Researcher: An aspartate on a helix, bordered by leucines, marks this site on bacterial ribonuclease H. The binder is a nanobody, numbered sequentially rather than by an antibody scheme.

Target: MICYTDGACKGNPGPAGAGALVVLPDGSRLEGSLALGIATNNVGELAAIGLALDLLEEASVGPEAPVRVFSDSKYVRGVLAQGWKAKANGDLIRGLRTRLAARPGTRLEWVAGHTGLEGNERADALAGMGVAGIVVHRRLPALSGASASTGSVA

Starting nanobody: DVQLVESGGGLVQPGGSLRLSCAASGFTFSSYNMGWFRQAPGKEREFIGAILAIGGSPYYAISERGRFTISRDNSKNTLYLQMNSLRPEDTAVYYCAALPFAYFLTRRERRYDYWGQGTLVTVSS

Modelled complex:
């Protein structure tokens, strides 16, 4: 399973948002955005990771299931994967570290921005919606006609 | 040690308004995302909405959008629910709850660490 995440911020600090997209094994997708108000770029990127984990839980993805979570943030990689000391956002970083430790099948992967994948572009658009104050939370059917039989999300 | 205490419930006529408060103690309130739930008689508890600690932005269940407003005052360790245009089907016990860091858009009750005992709202003529 793959998660695409992105944060966005107009100014730093300024209006900030987070976006995440989860592609499920049946090809269906869960997506969301967060409207973070006035915050920093780094808060947006961290919140996008938390949002992706929320969507995995909503889809009942077990902690051992192999999941790759893509981020283009060196900061996120540093504080969540590389043990960088958190000078700011300590409570959020601690919470995310705890959540990631509880999901041994999930790995954060750093990618260069704009990889050309539709998922990266969608996560960027969702983050931009969050900057604009638009909160998105929805399930989408598979693009290639796969069944939606994995069902309703409660 | 940890307490969440709802207040402001009572009897109100249809079309009326109420403001619920949730006073928090025993934890760092400003570091928790906070949520409101309600349970009508004979029904399962349902999610109303939550408000983020970061930026203080609220998120609502679609059915409650436009009538209810969630806010917080970190200086008073208090969460609020403003309810307008109340209807008989809004009759329920209303609960506040605290969501640990890094959970943002979950309506899953099991993720909320701390719960109040609830306050009853009755909407009747």
């Amino acid at each position: 399973m793959i998660c695409y995440t992105d944060g966005a911020c107009k100014g730093n600090p300024g209006p900030a948002g987070a976006g995440a997209l989860v592609v499920l094994p049946d090809g269906s997708r869960l997506e969301g955005s967060l409207a973070l108000g006035i915050a920093t770029n780094n808060v947006g990127e961290l919140a996008a990771i938390g949002l992706a984990l929320d969507l995995l839980e909503e889809a009942s993805v077990g902690p051992e299931a192999p999941v790759r979570v893509f981020s283009d943030s060196k900061y996120v990689r540093g504080v969540l994967a590389q043990g960088w000391k958190a000078k700011a956002n300590g409570d959020l970083i601690r919470g995310l570290r705890t959540r990631l430790a509880a999901r041994p099948g999930t790995r954060l992967e750093w990618v260069a921005g704009h990889t050309g994948l539709e998922g990266n572009e969608r996560a960027d658009a969702l983050a931009g919606m969050g900057v604009a104050g638009i909160v998105v939370h929805r399930r989408l059917p598979a693009l290639s006609g796969a069944s939606a039989s994995t069902g309703s999300v409660a | 040690d940890v307490q969440l205490v709802e207040s402001g419930g009572g009897l109100v006529q249809p079309g009326g308004s109420l403001r619920l408060s949730c006073a928090a103690s025993g934890f760092t309130f400003s570091s928790y995302n906070m949520g409101w739930f309600r349970q009508a008689p004979g029904k399962e508890r349902e999610f109303i909405g939550a408000i983020l600690a970061i930026g203080g932005s609220p998120y609502y269940a679609i059915s409650e959008r436009g009538r209810f407003t969630i806010s917080r005052d970190n200086s008073k360790n208090t969460l609020y629910l403003q309810m307008n245009s109340l209807r008989p089907e809004d009759t329920a016990v209303y609960y506040c709850a605290a969501l640990p860091f890094a959970y943002f858009l979950t309506r899953r009750e099991r993720r909320y660490d701390y719960w109040g005992q609830g306050t009853l709202v009755t909407v009747s003529s």

What happens with the binder swaps I54Y and F104R?

Modeller: Every structure and binding effect here is predicted, not measured. I54, in CDR2, grazes target L36 and V43. F104, in CDR3, nestles among target L34, A47, G50 and L92, its backbone hydrogen-bonded to that aspartate, D54. Predicted affinity is far lower, and no reliable pose emerges. A charge probably suits F104's hydrophobic pocket poorly, though I54Y may contribute.

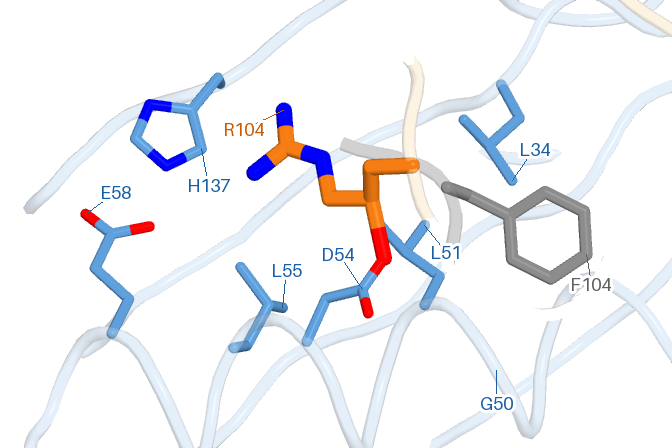
F104R near target L34, G50 and D54, with the old side chain gray, the new one orange and target residues blue. In every panel, a dashed line is a polar contact in that particular model; a bond that most other predictions lack is treated as absent in the text.

Researcher: What about F104K with L105M?

Modeller: Beside F104's pocket, L105 rests on target L34 and L51, and its backbone also bonds to target D54. This mutant ranks far worse than the start and cannot be placed confidently. Burying a charge is again a plausible cost.

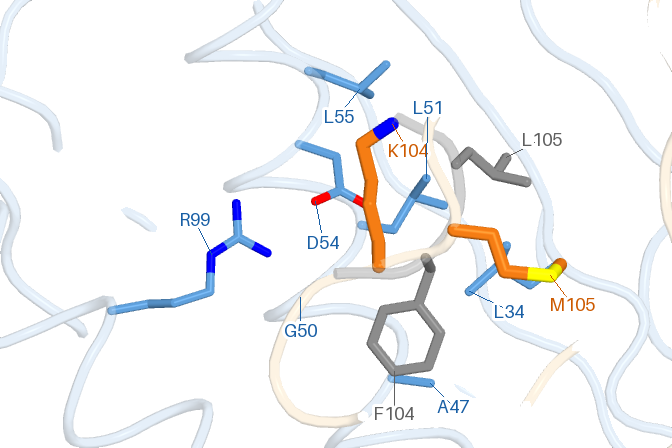
F104K and L105M, overlaid on the earlier pose, near target L34, L51 and D54.

Researcher: And I54M with F104N?

Modeller: These replace the light touch on target L36 and V43 and the ring in the pocket. The mutant is a far poorer predicted binder than the start, without a dependable pose. Asparagine is neutral, so losing hydrophobic bulk may matter even without a charge.

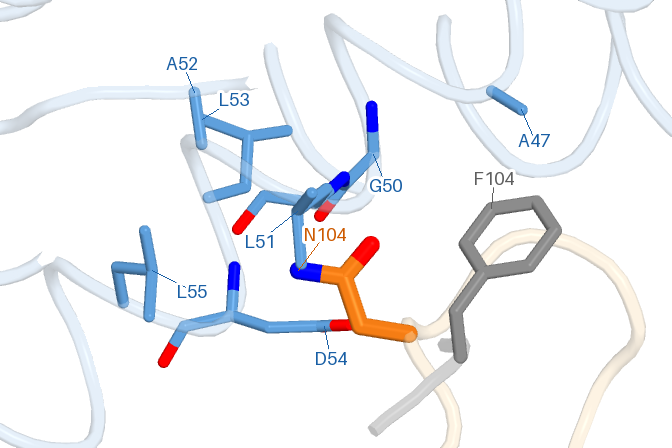
F104N, overlaid on the earlier pose, near target A47, G50 and D54.

Researcher: What do F101V and R111N do in CDR3?

Modeller: F101 has no consistent target contact, while R111 lies against target E57 and forms a salt bridge with it. Predicted binding is improved, making this the working design. V101 packs against target D91 and L92, and N111 hydrogen-bonds to E57. Binder G55 gains a backbone bond to target L36, while binder R110 loses its salt bridge to E57. The compact valine may fit the helix better, but neither swap is isolated.

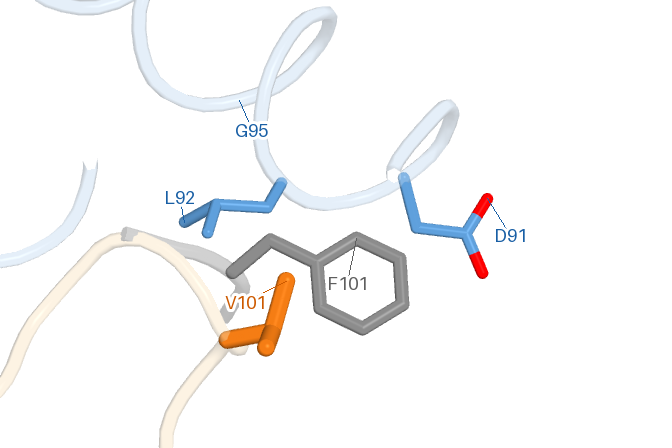
F101V beside target D91, L92 and G95.

Researcher: Suppose that design takes A102T and L105F.

Modeller: A102 sits against target G95 and L96, with a backbone bond to target R99. L105 here touches target L34, L51 and H137. Predicted binding is essentially unchanged, so neither swap is kept. Both backbone bonds survive, T102 trades packing on L96 for R99, and F105 packs only against H137. The swaps may be tolerated or may offset each other.

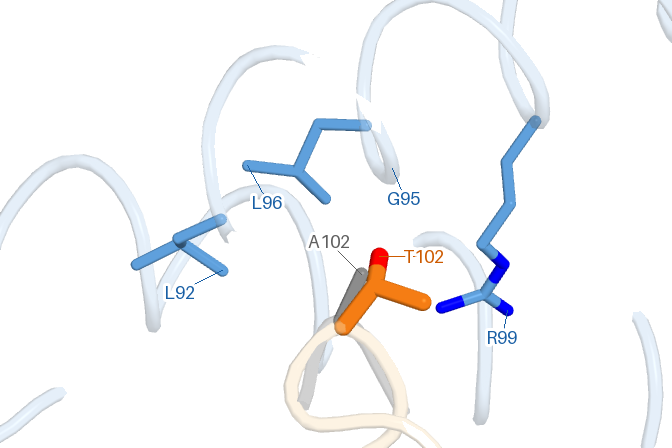
A102T beside target G95, L96 and R99.

Researcher: And A102P alone?

Modeller: It replaces the methyl group lying against target G95 and L96, and is predicted to impair binding. Proline keeps G95 and the bond to target R99 but loses L96, and binder V101 leaves target D91. Its rigid ring probably alters how the loop meets the helix.

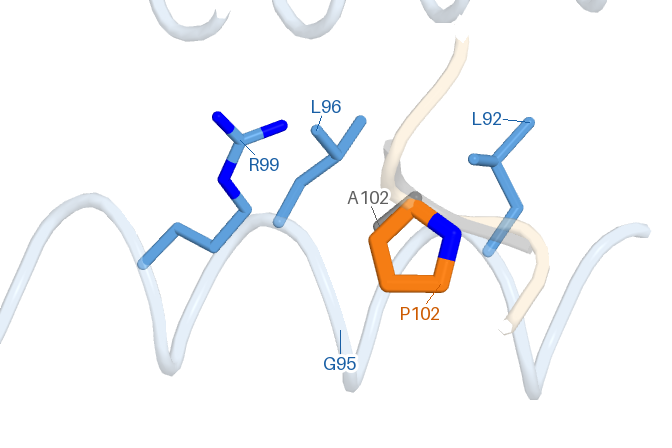
A102P beside target L92, G95, L96 and R99.

Researcher: How do Y103V and F104I fare?

Modeller: Y103 leans on target R99, and F104 fills the pocket. The mutant ranks far worse than the working design. V103 only brushes target D54 and R99. I104 still occupies the pocket, reaching target L51 instead of L92, but the pose shifts and CDR2 loses contacts with target A35 and L36. One or both rings may help seat the whole binder.

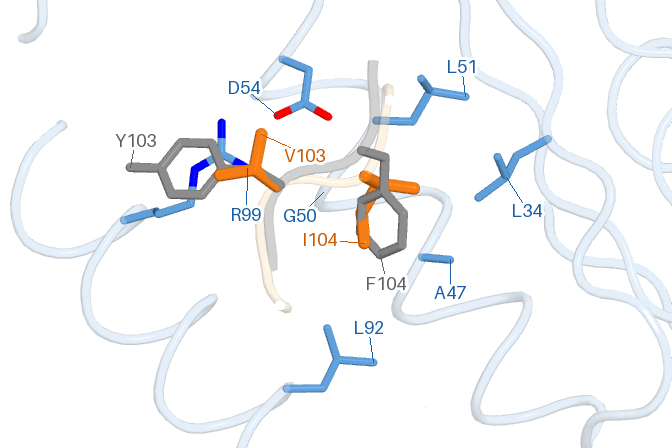
F104I and Y103V among target L34, L51, L92 and R99.

Researcher: What about S57T in CDR2?

Modeller: S57 touches target A35 and hydrogen-bonds to its backbone. Predicted affinity is higher, and T57 joins the working design. It makes the same contacts, so they don't explain the gain. Perhaps threonine's branching steadies the hydroxyl.

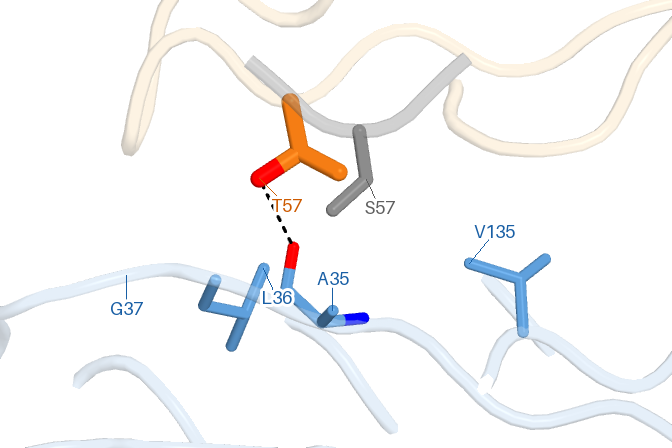
S57T beside target A35, L36 and V135.

Researcher: And A102G on that background?

Modeller: A102 still meets target G95 and L96. With glycine, predicted binding is reduced. Only the backbone bond to target R99 remains, suggesting that the methyl supplies useful packing or restrains the loop.

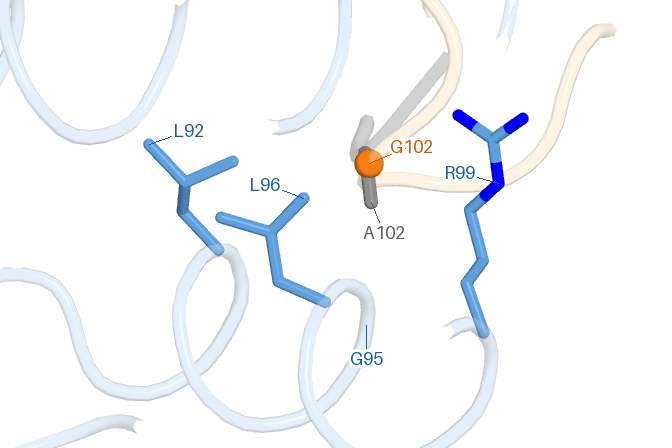
A102G beside target G95, L96 and R99.

Researcher: What if T57N accompanies A102P?

Modeller: T57 bonds to the backbone of target A35, and A102 lies on target G95 and L96. This is a far poorer predicted binder than the working design. N57 touches A35 without the bond, P102 packs against target R99 instead of L96, and binder I54 loses target V43. Proline is already unfavorable alone, and the missing bond probably adds to the cost.

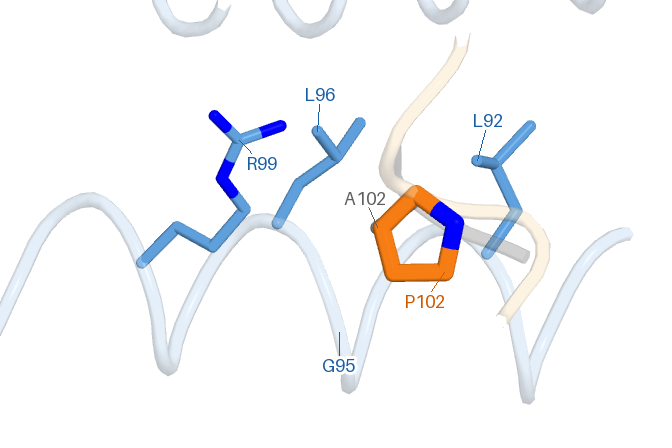
A102P near target G95, L96 and R99.

Researcher: How about Y103Q with L105V?

Modeller: Y103 rests on target R99, and L105 on target L34, L51 and H137. Predicted affinity is far lower. Q103 still meets R99, but V105 keeps only its backbone bond. Binder Y59 gains target V135, while binder V101 loses target L92. Valine may be too short here, though losing the tyrosine could also matter.

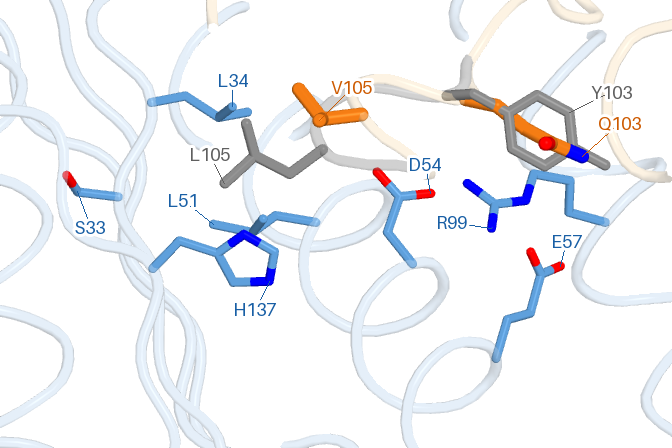
L105V and Y103Q among target L34, L51, R99 and H137.

Researcher: And two tryptophans, I54W and F104W?

Modeller: I54 now packs against target L36 and V43, with F104 in its pocket. The pair is predicted to impair binding severely. W104 keeps the pocket contacts, but W54 loses L36 and binder T57 loses its bond to target A35. Binder L52 and Y59 pick up target L36 and V135, respectively. Extra bulk at either position may displace CDR2.

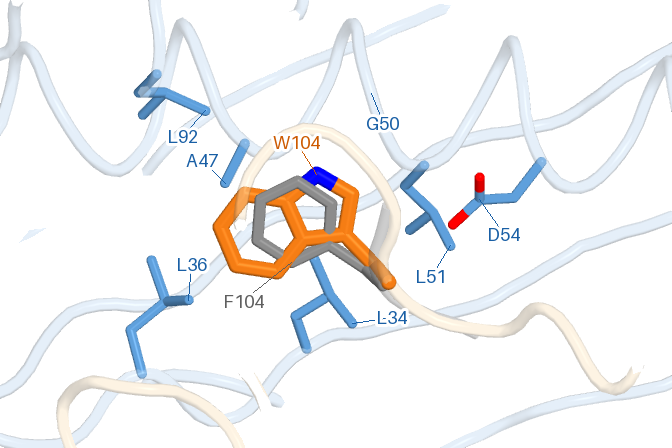
F104W among target L34, A47, G50 and L92.

Researcher: What comes of G55N with R108H?

Modeller: G55 lightly touches target L36 and G37, while R108 lies along target E57 and bonds to its backbone. The mutant ranks far worse. N55 hydrogen-bonds to the target backbone at L36 and I38, but H108 merely grazes target E57 and E58. Binder I54 loses target L36, and binder L105 loses target H137. Histidine may lack the reach, or asparagine may crowd the strand.

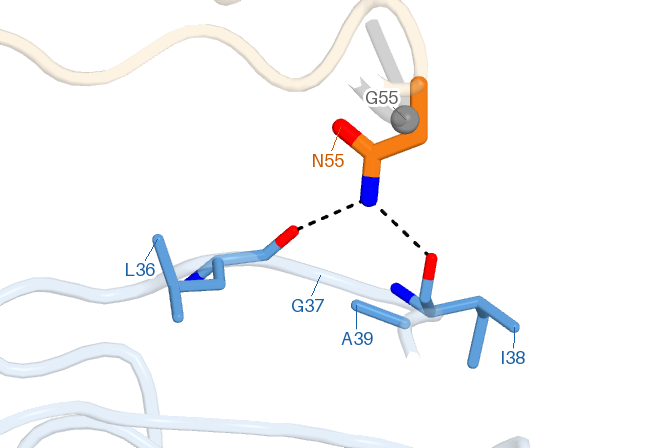
G55N beside target L36, G37 and I38, with the old binder overlaid on the new pose.

Researcher: And I54H with L105R?

Modeller: I54 contacts target L36 and V43, and L105 contacts target L34, L51 and H137. This is a better predicted binder and becomes the working design. H54 keeps both contacts. R105 gives up the leucines, retains its backbone bond, and both packs against and hydrogen-bonds to H137. Binder F104 also gains target L36. Arginine's long reach and polar tip may explain the gain, but H54 could share the credit.

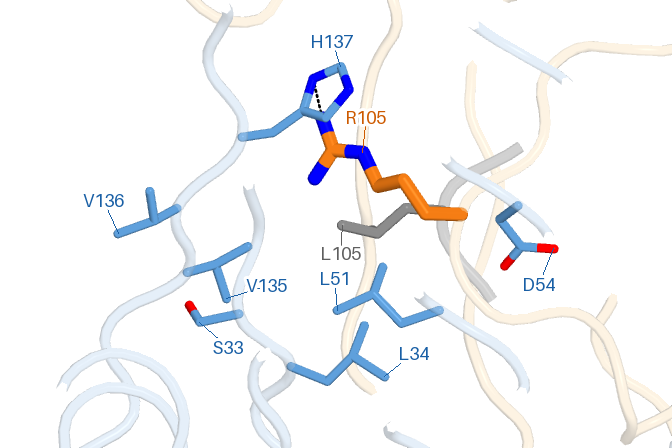
L105R near target L34, L51, D54 and H137.

Researcher: From there, what about R105Y with T106N?

Modeller: R105 bonds to target H137 and D54, while T106 scarcely reaches target E57. Predicted binding is greatly reduced. Y105 packs against target L51 and H137 but lacks the H137 bond, and N106 bonds to E57. CDR2 rearranges: H54 and G55 lose their hold on target L36 as binder L52 meets it, and binder T57 switches to a backbone-to-backbone bond with target A35 and touches target V135. The lost interactions probably outweigh the new ones.

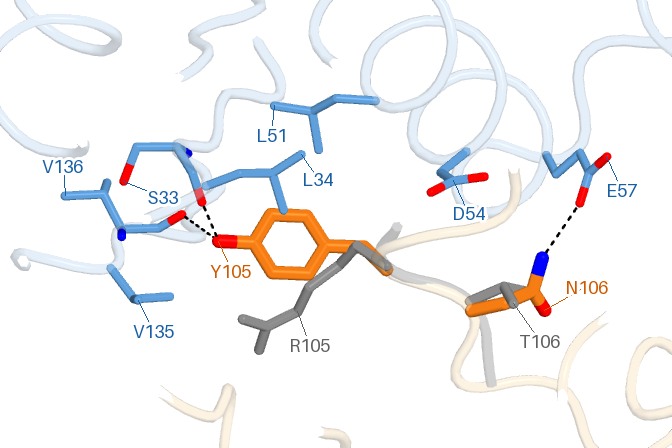
R105Y and T106N near target L51, D54 and E57.

Researcher: Which design is best overall?

Modeller: The one carrying I54H, S57T, F101V, L105R and R111N. It ranks far better than the start, with a confidently predicted interface.

Its sequence: DVQLVESGGGLVQPGGSLRLSCAASGFTFSSYNMGWFRQAPGKEREFIGAILAHGGTPYYAISERGRFTISRDNSKNTLYLQMNSLRPEDTAVYYCAALPVAYFRTRRERNYDYWGQGTLVTVSS

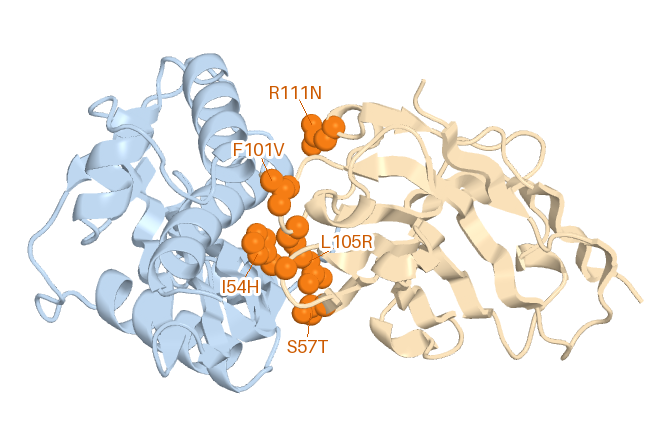
The final complex, with the target pale blue, the binder pale orange and side chains that differ from the start as orange spheres.

Researcher: So what does this target want from a binder?

Modeller: The predictions favor phenylalanine at binder position 104, in the pocket of target L34, L36, A47, G50 and L92, with CDR3 backbone bonds to target D54 and R99. Along the helix bearing R99, they favor the binder's compact V101, small A102 and aromatic Y103. Binder R105 reaches target H137, while binder R108 and N111 hydrogen-bond to target E57. In CDR2, H54 supplies packing, and G55 and T57 bond to the target strand's backbone.

The predictions disfavor glycine or proline at binder 102, and every mutant replacing F104, whether with a charged, polar, branched or larger side chain. Only the preferences at 57 and 102 rest on single swaps, so the others are less certain.